The nanobody covered a largely hydrophobic surface of its target, a DUF3617 family protein from Sedimenticola. This surface was built from strands, bordered by loops and a short stretch of helix, and rich in methionine.

Target sequence: MLYHLTLTTILLLLSVASHAEGIKLTPGKWQIEVTSSMSMMPQPIIKKLEECITADQLSPAELMKDTGSCKVSDINSSGNKLSWKMICKHHGGEMAGSGQFTSQGSQMNGQMEMAMDLSGQKLTILNKWSGKRMGPCN

Starting nanobody sequence: EVQLVESGGGLVQPGGSLRLSCTASGMANFKLNMGWYRQAPGNQRELAATIIGGDQIFYADSVKGRFTISRDKNTVYLQMNSLKPEDTAVYYCHLLGEINPFFTFLYWGQGTQVTVSS

A model of the two together, with the target as the first chain:
Amino acid sequence: MLYHLTLTTILLLLSVASHAEGIKLTPGKWQIEVTSSMSMMPQPIIKKLEECITADQLSPAELMKDTGSCKVSDINSSGNKLSWKMICKHHGGEMAGSGQFTSQGSQMNGQMEMAMDLSGQKLTILNKWSGKRMGPCN
Amino acid sequence: EVQLVESGGGLVQPGGSLRLSCTASGMANFKLNMGWYRQAPGNQRELAATIIGGDQIFYADSVKGRFTISRDKNTVYLQMNSLKPEDTAVYYCHLLGEINPFFTFLYWGQGTQVTVSS
């Protein structure tokens, strides 16, 4: 009498568990501004770029896959927001930090903050980006 | 793997000159910033000179007019003239590099010792 409902519920739960750890993006031509700040630098570095984004999803794993030196953890996705932690090991030390990303239709915002201990001196880097979709790619 | 290899440090008398170099390897495509920081014994690491965005140059006030930073492809140079005992430090190459269009990352060299003493 109730067995068909339980089978349907189990299938629906399994379907939800298959989603990637990421956030959806609208493909298209994006204008993106990236600001990089470092605690010992006199001013931030601002880069403006225009990109054709063909992917419909962004994940911390995709951002970091080609570093070889960073490991991502504590990935959380809720609605249009994504957050994660990361540890990167390079010649000269270890940097630890976190990131967050938000996508709202034709707008995106994100940031990553990293810190390194240089013999009791804390070095911090903040990378921020914001983007606006301008239309389809040409 | 990204690597920064510094050279050119050494012992020099006050008023002398040294030329540091740093070569970057293992970076995919783009470099946003290359330059030099220094750390004297017992002090914190501080900026000496840097090239930002490929062509904007900054110097610490303590080295202006004496140090000249330049870049040729993946190599950054620091010409240090009129050296003073206060310039004694480990000089670290740094690179602010792009892994992809959305993410930049900071790399450090191992450092090269500069000693200015009589």

Every structure and outcome here was computed, and none was confirmed by experiment. Residues are numbered sequentially along each chain, without an antibody scheme. Each round applied swaps to the working design, meaning the best one so far.

## Round 1: N33A, T104A

Binder N33, in CDR1, lay against target I45, while T104, in CDR3, hydrogen-bonded to target S36 and N127. Relative to the starting design, the pair was predicted to be beneficial for binding, and it was kept.

A33 touched target M41, binder L32 took over the contact with target I45, and A104 only grazed the surface. The lost hydrogen bonds may have been worth little, since burying polar groups means stripping away their water.

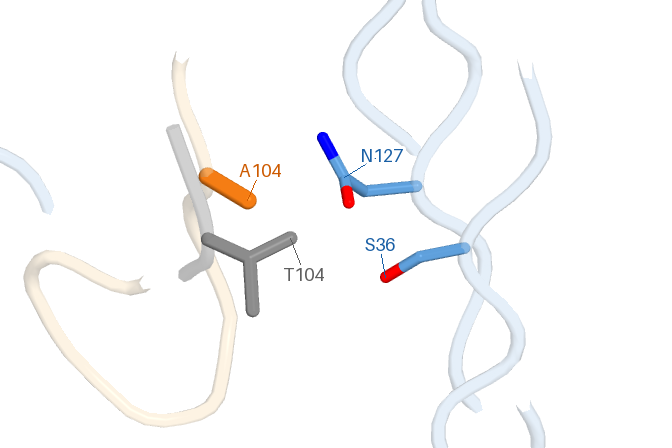
T104A beside target S36 and N127, with the old side chain gray, the new one orange and target residues blue. Here and below, any dashes link polar atoms that lie close in one sampled model; the text goes by what most predictions agree on, which may be fewer bonds.

## Round 2: A33Y, F102I

Binder A33 touched target M41, and F102, in CDR3, sat among target I32, L63 and W129. In predicted binding, these swaps were a step backward, and they were dropped.

Y33 reached target M38, M41 and I45, but I102 lost target L63, and binder Y37 lost its hydrogen bond to the target M40 backbone. Isoleucine may have underfilled its pocket, or tyrosine may have displaced its neighbors.

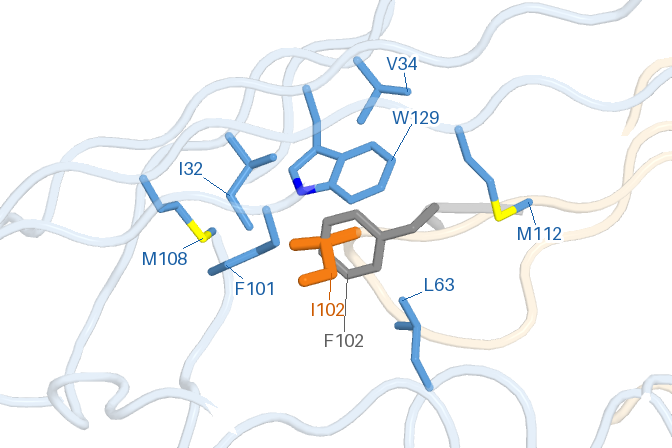
F102I among target residues including I32, L63 and W129.

## Round 3: F58K, F103N

Binder F58, in CDR2, rested on target P42 and Q43, and F103, in CDR3, on target M64, T67, M112 and M114. Binding was expected to be much weaker than that of the working design, which stayed unchanged.

K58 made almost no contact. N103 hydrogen-bonded to the target L63 backbone but lost target M64 and M114. A small amide probably suited this methionine-lined patch poorly, though the lysine could also have contributed.

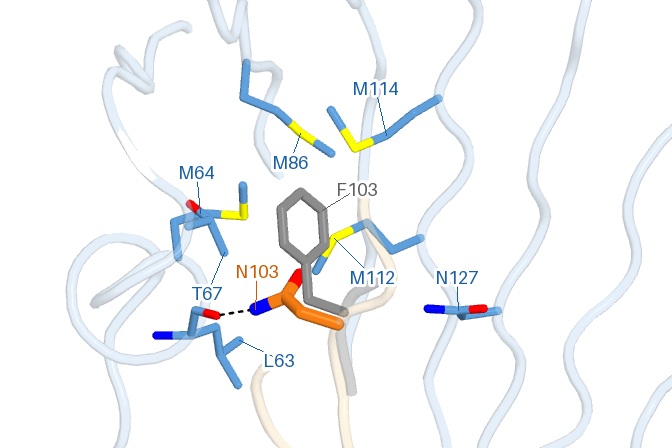
F103N near target L63, M64, T67, M112 and M114.

## Round 4: A104T, F105G

In CDR3, A104 skimmed target I125 and N127, while F105 pressed against target C70, C88, H90 and M95. The modelled interaction was weakened, and neither swap was kept.

T104 regained a hydrogen bond to target N127, but G105 scarcely reached target M95. Removing a large hydrophobic side chain plausibly cost more than that bond returned.

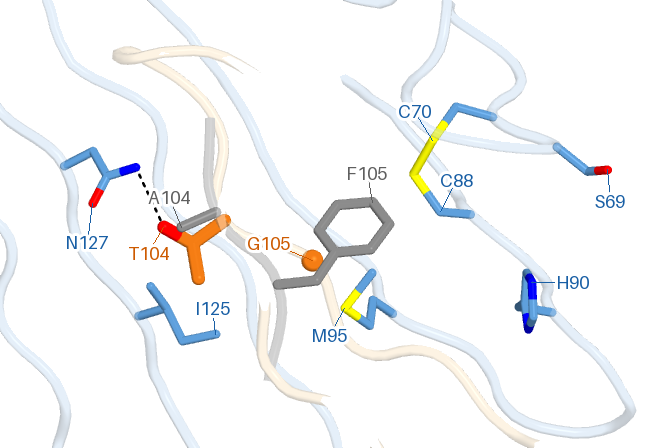
F105G and A104T near target C70, C88, H90, M95, I125 and N127.

## Round 5: F58Y, F103M

Binder F58 lay on target P42 and Q43, and F103 in the target's methionine-lined patch. With these swaps, predicted binding held steady, and the working design stood.

Y58 retained target P42, and M103 retained target M64, T67 and M112. A flexible hydrophobic chain apparently could stand in for the ring at 103.

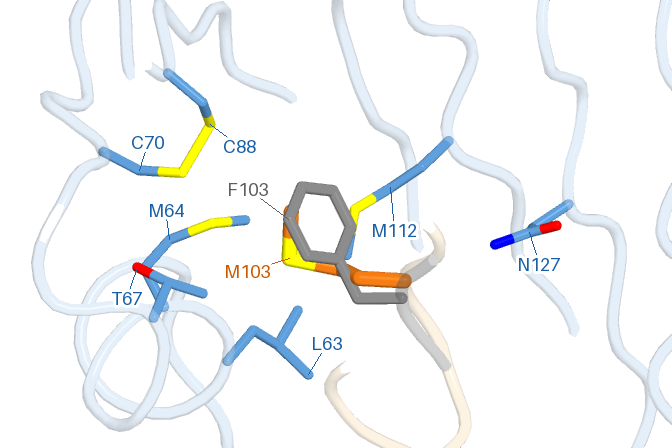
F103M near target M64, T67 and M112.

## Round 6: L32N, F58S, Y107T

This round changed one residue in each CDR: L32 touched target I45, F58 target P42 and Q43, and Y107 target H90. Computed binding was essentially unaffected, and the swaps were not adopted.

N32 and S58 made only glancing contact, and T107 shifted to target H91. Binder K31 and A33 now met target I45, perhaps compensating.

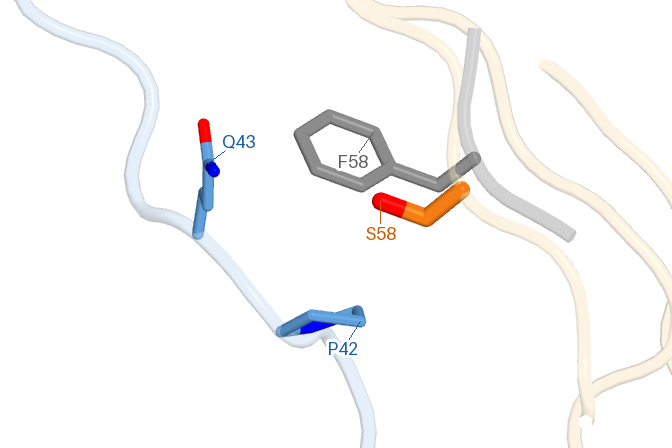
F58S beside target P42 and Q43.

## Round 7: E98L, N100T, F103M

In CDR3, E98 formed a salt bridge with target K47, N100 hydrogen-bonded to the target L63 backbone, and F103 occupied the methionine-lined patch. The trio was predicted to benefit binding and entered the working design.

L98 lay against target V34, T100 kept the hydrogen bond while adding target K65, and M103 preserved the ring's contacts. Binder F102 also gained a backbone hydrogen bond to target N127. Better seating of the loop may have outweighed the lost salt bridge, although no single swap could be credited.

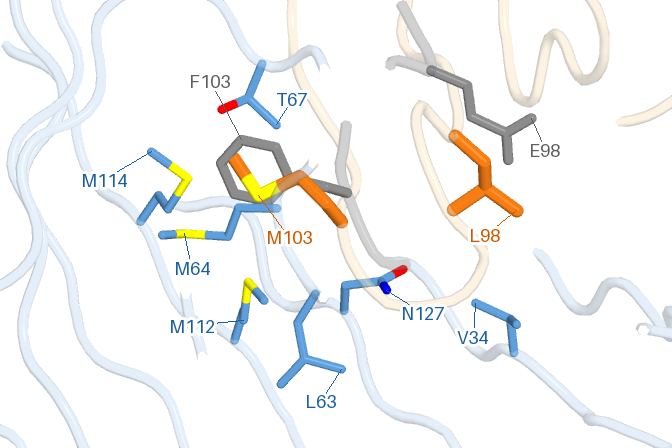
F103M and E98L near target V34, M64, T67, M112 and M114.

## Round 8: F30Y, F58Y

Binder F30, in CDR1, covered target K47 and L49, and F58 covered target P42 and Q43. In predicted binding, the pair was neither a gain nor a loss, and it was set aside.

Y30 kept both partners, and Y58 kept target P42. Neither new hydroxyl formed a hydrogen bond to the target, which may explain the indifference.

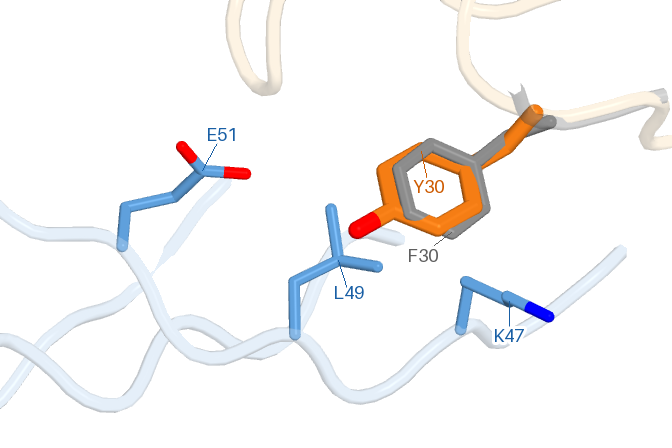
F30Y beside target K47, L49 and E51.

## Round 9: L32W, P101Y, M103R

Binder L32 touched target I45; P101, in CDR3, met target I32, L49 and E51; and M103 lay among the target's methionines. Binding was expected to be far weaker than the working design's, and the variant was discarded.

W32 and Y101 each touched more of the target, but Y101 lacked proline's backbone hydrogen bond to target N127, and R103 left target M112 and M114. A charge in that hydrophobic patch was a likely liability, and the bulky rings may have added strain.

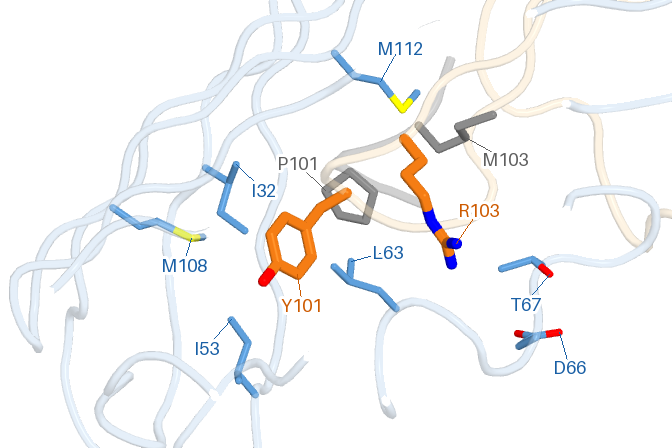
P101Y and M103R near target I32, I53, L63, D66, M108 and M112.

## Round 10: F58S, T100S

Binder F58 contacted target P42 and Q43, while T100 engaged the target L63 backbone and target K65. The modelled interaction was preserved, and the working design stayed as it was.

S100 reproduced both contacts, suggesting that threonine's methyl group mattered little. S58 hardly reached target P42, so that ring again seemed dispensable.

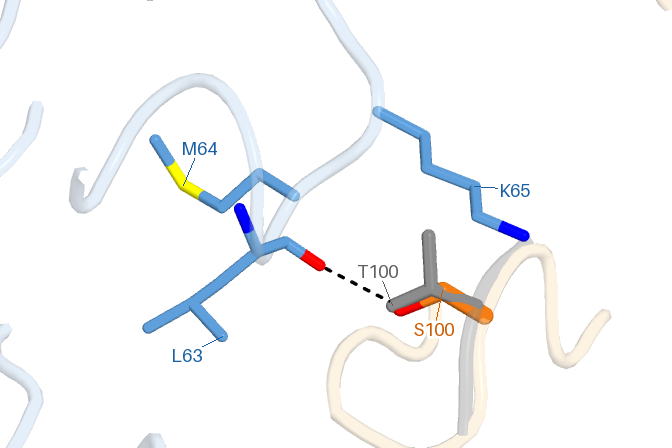
T100S beside target L63, M64 and K65.

## Round 11: P101G, F105A

Binder P101 sat on target I32, L49 and E51, and F105 on target C88, H90 and M95. With these swaps, predicted binding weakened sharply, and both were rejected.

G101 only brushed the surface, and A105 had no stable contact. Both swaps removed hydrophobic bulk, and glycine probably also loosened CDR3.

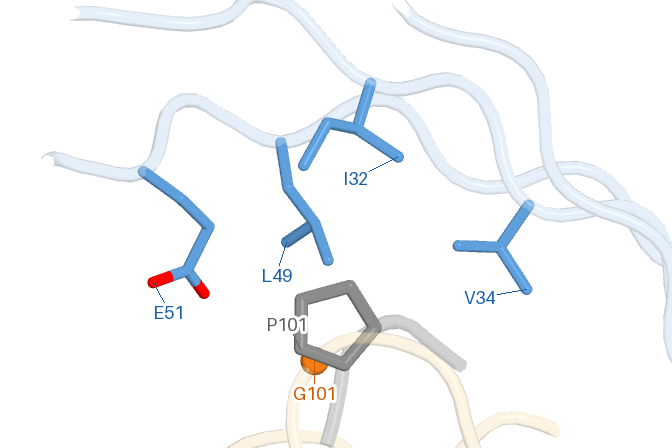
P101G near target I32, V34, L49 and E51.

## Round 12: Q56L, F58T

This round examined CDR2, where Q56 hydrogen-bonded to target Q43 and F58 lay on target P42 and Q43. Computed binding was diminished, so the pair was dropped.

L56 touched target Q43 without a hydrogen bond, and T58 retained target P42. Since position 58 had tolerated serine, Q56L was the likelier cause, though the contacts did not settle this.

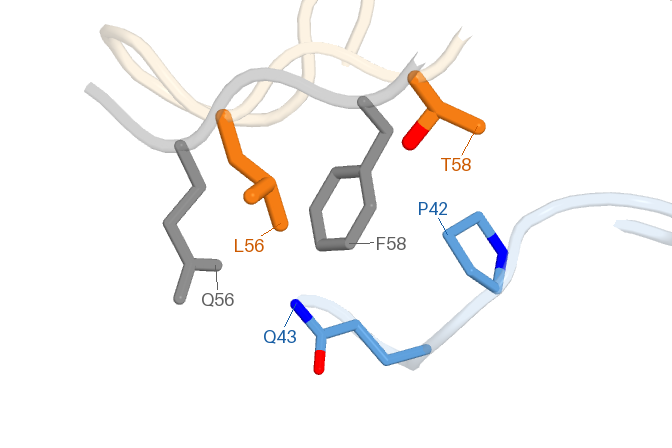
F58T and Q56L beside target P42 and Q43.

## Round 13: F102I, F105Y

Binder F102 filled a pocket of target I32, L58, L63, F101, M108 and W129, while F105 met target C88, H90 and M95. The pair was predicted to be highly detrimental to binding and was not kept.

I102 reached only target L63, M112 and W129 and lost the backbone hydrogen bond to target N127. Y105 kept its partners and hydrogen-bonded to the target C88 backbone, but binder L98 and T100 lost their contacts. An underfilled pocket, the added hydroxyl, or both may have unseated the loop.

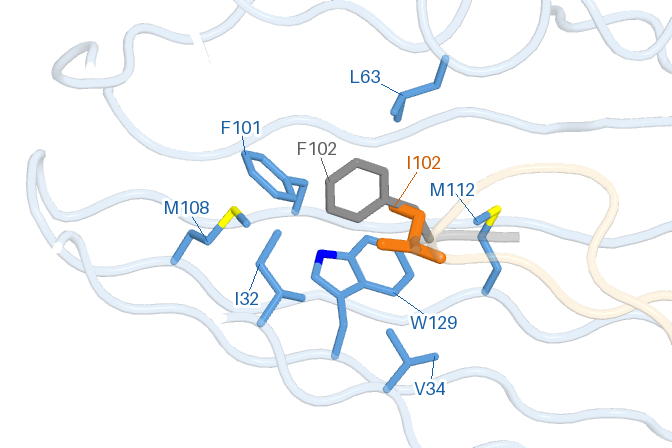
F102I among target I32, L63, F101, M108, M112 and W129.

## Round 14: I52Y, L106S

Binder I52, in CDR2, touched target M41, P42 and I45, and L106, in CDR3, touched target M38, L123 and I125. In predicted binding, the pair was an improvement and was carried forward.

Y52 lay on target Q43 and I45 and replaced binder Q56 as that glutamine's hydrogen-bond partner. S106 gave up leucine's contacts but made a backbone hydrogen bond to target H90. Binder H94 and W108 gained target M38 and M40, respectively, suggesting that the interface had resettled.

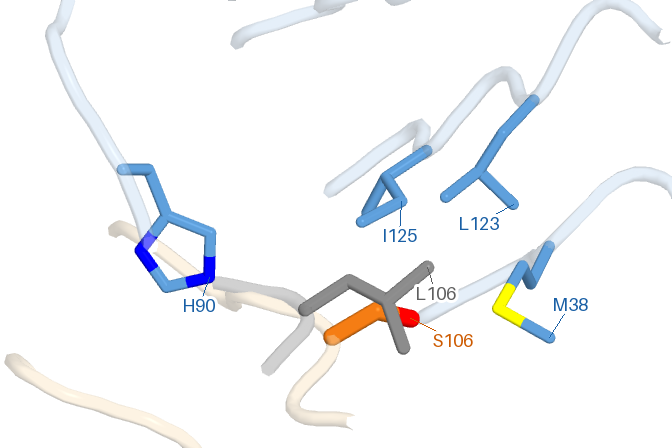
L106S near target M38, H90, L123 and I125.

## Round 15: L96F, F105M

In CDR3, L96 only grazed target M38, M41, I45 and I125, while F105 rested on target H90, M95 and M114. Binding was expected to be stronger than the working design's, and both swaps were kept.

F96 settled against target S36, S37, M38, M41 and I125, and M105 retained target H90 and M95. The ring at 96 plausibly filled a gap, although its effect was not isolated.

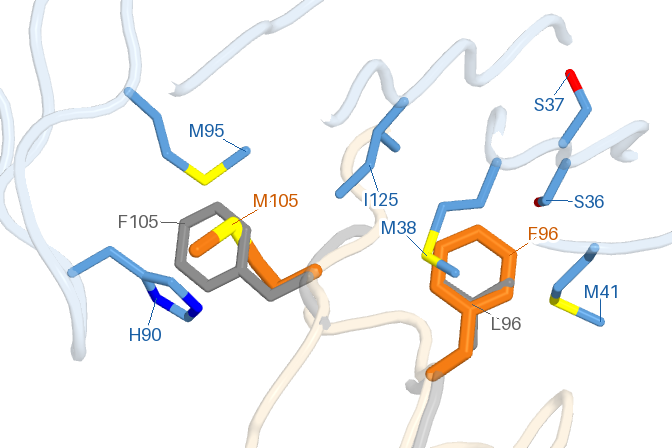
L96F and F105M near target S36, S37, M38, M41, H90, M95 and I125.

## What this target wants

The best design came from round 15, with predicted binding far better than at the start. It carried N33A, I52Y, L96F, E98L, N100T, F103M, T104A, F105M and L106S.

Final sequence: EVQLVESGGGLVQPGGSLRLSCTASGMANFKLAMGWYRQAPGNQRELAATIYGGDQIFYADSVKGRFTISRDKNTVYLQMNSLKPEDTAVYYCHLFGLITPFMAMSYWGQGTQVTVSS

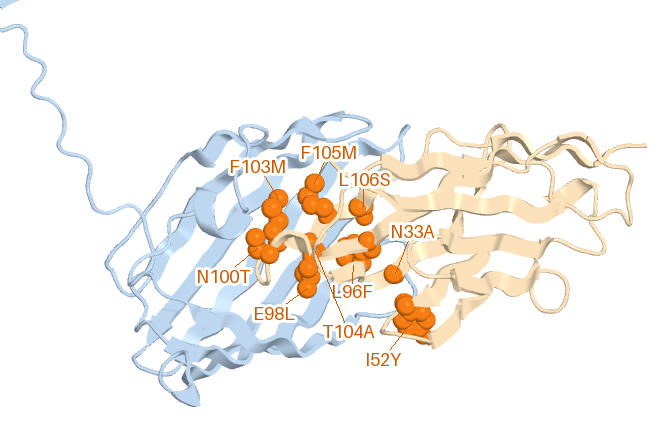
The final complex, with the target pale blue, the binder pale orange and side chains that differ from the start as orange spheres.

The predictions favored a mostly hydrophobic CDR3 carrying the interface: phenylalanine at 96 by target M38 and M41, leucine at 98 on target V34, proline at 101, and phenylalanine at 102 in the pocket around target W129. Binder positions 103 and 105 suited either phenylalanine or methionine.

Favored polar residues on the binder were threonine or serine at 100, bonding to the target L63 backbone, and tyrosine at 52, bonding to target Q43. Small residues served at binder positions 33, 104 and 106, and position 58 accepted tyrosine or serine.

The predictions disfavored binders with asparagine or arginine at 103, glycine or alanine at 105, isoleucine at 102, or glycine or tyrosine at 101. Because swaps always came in groups, these preferences for individual positions remained inferences.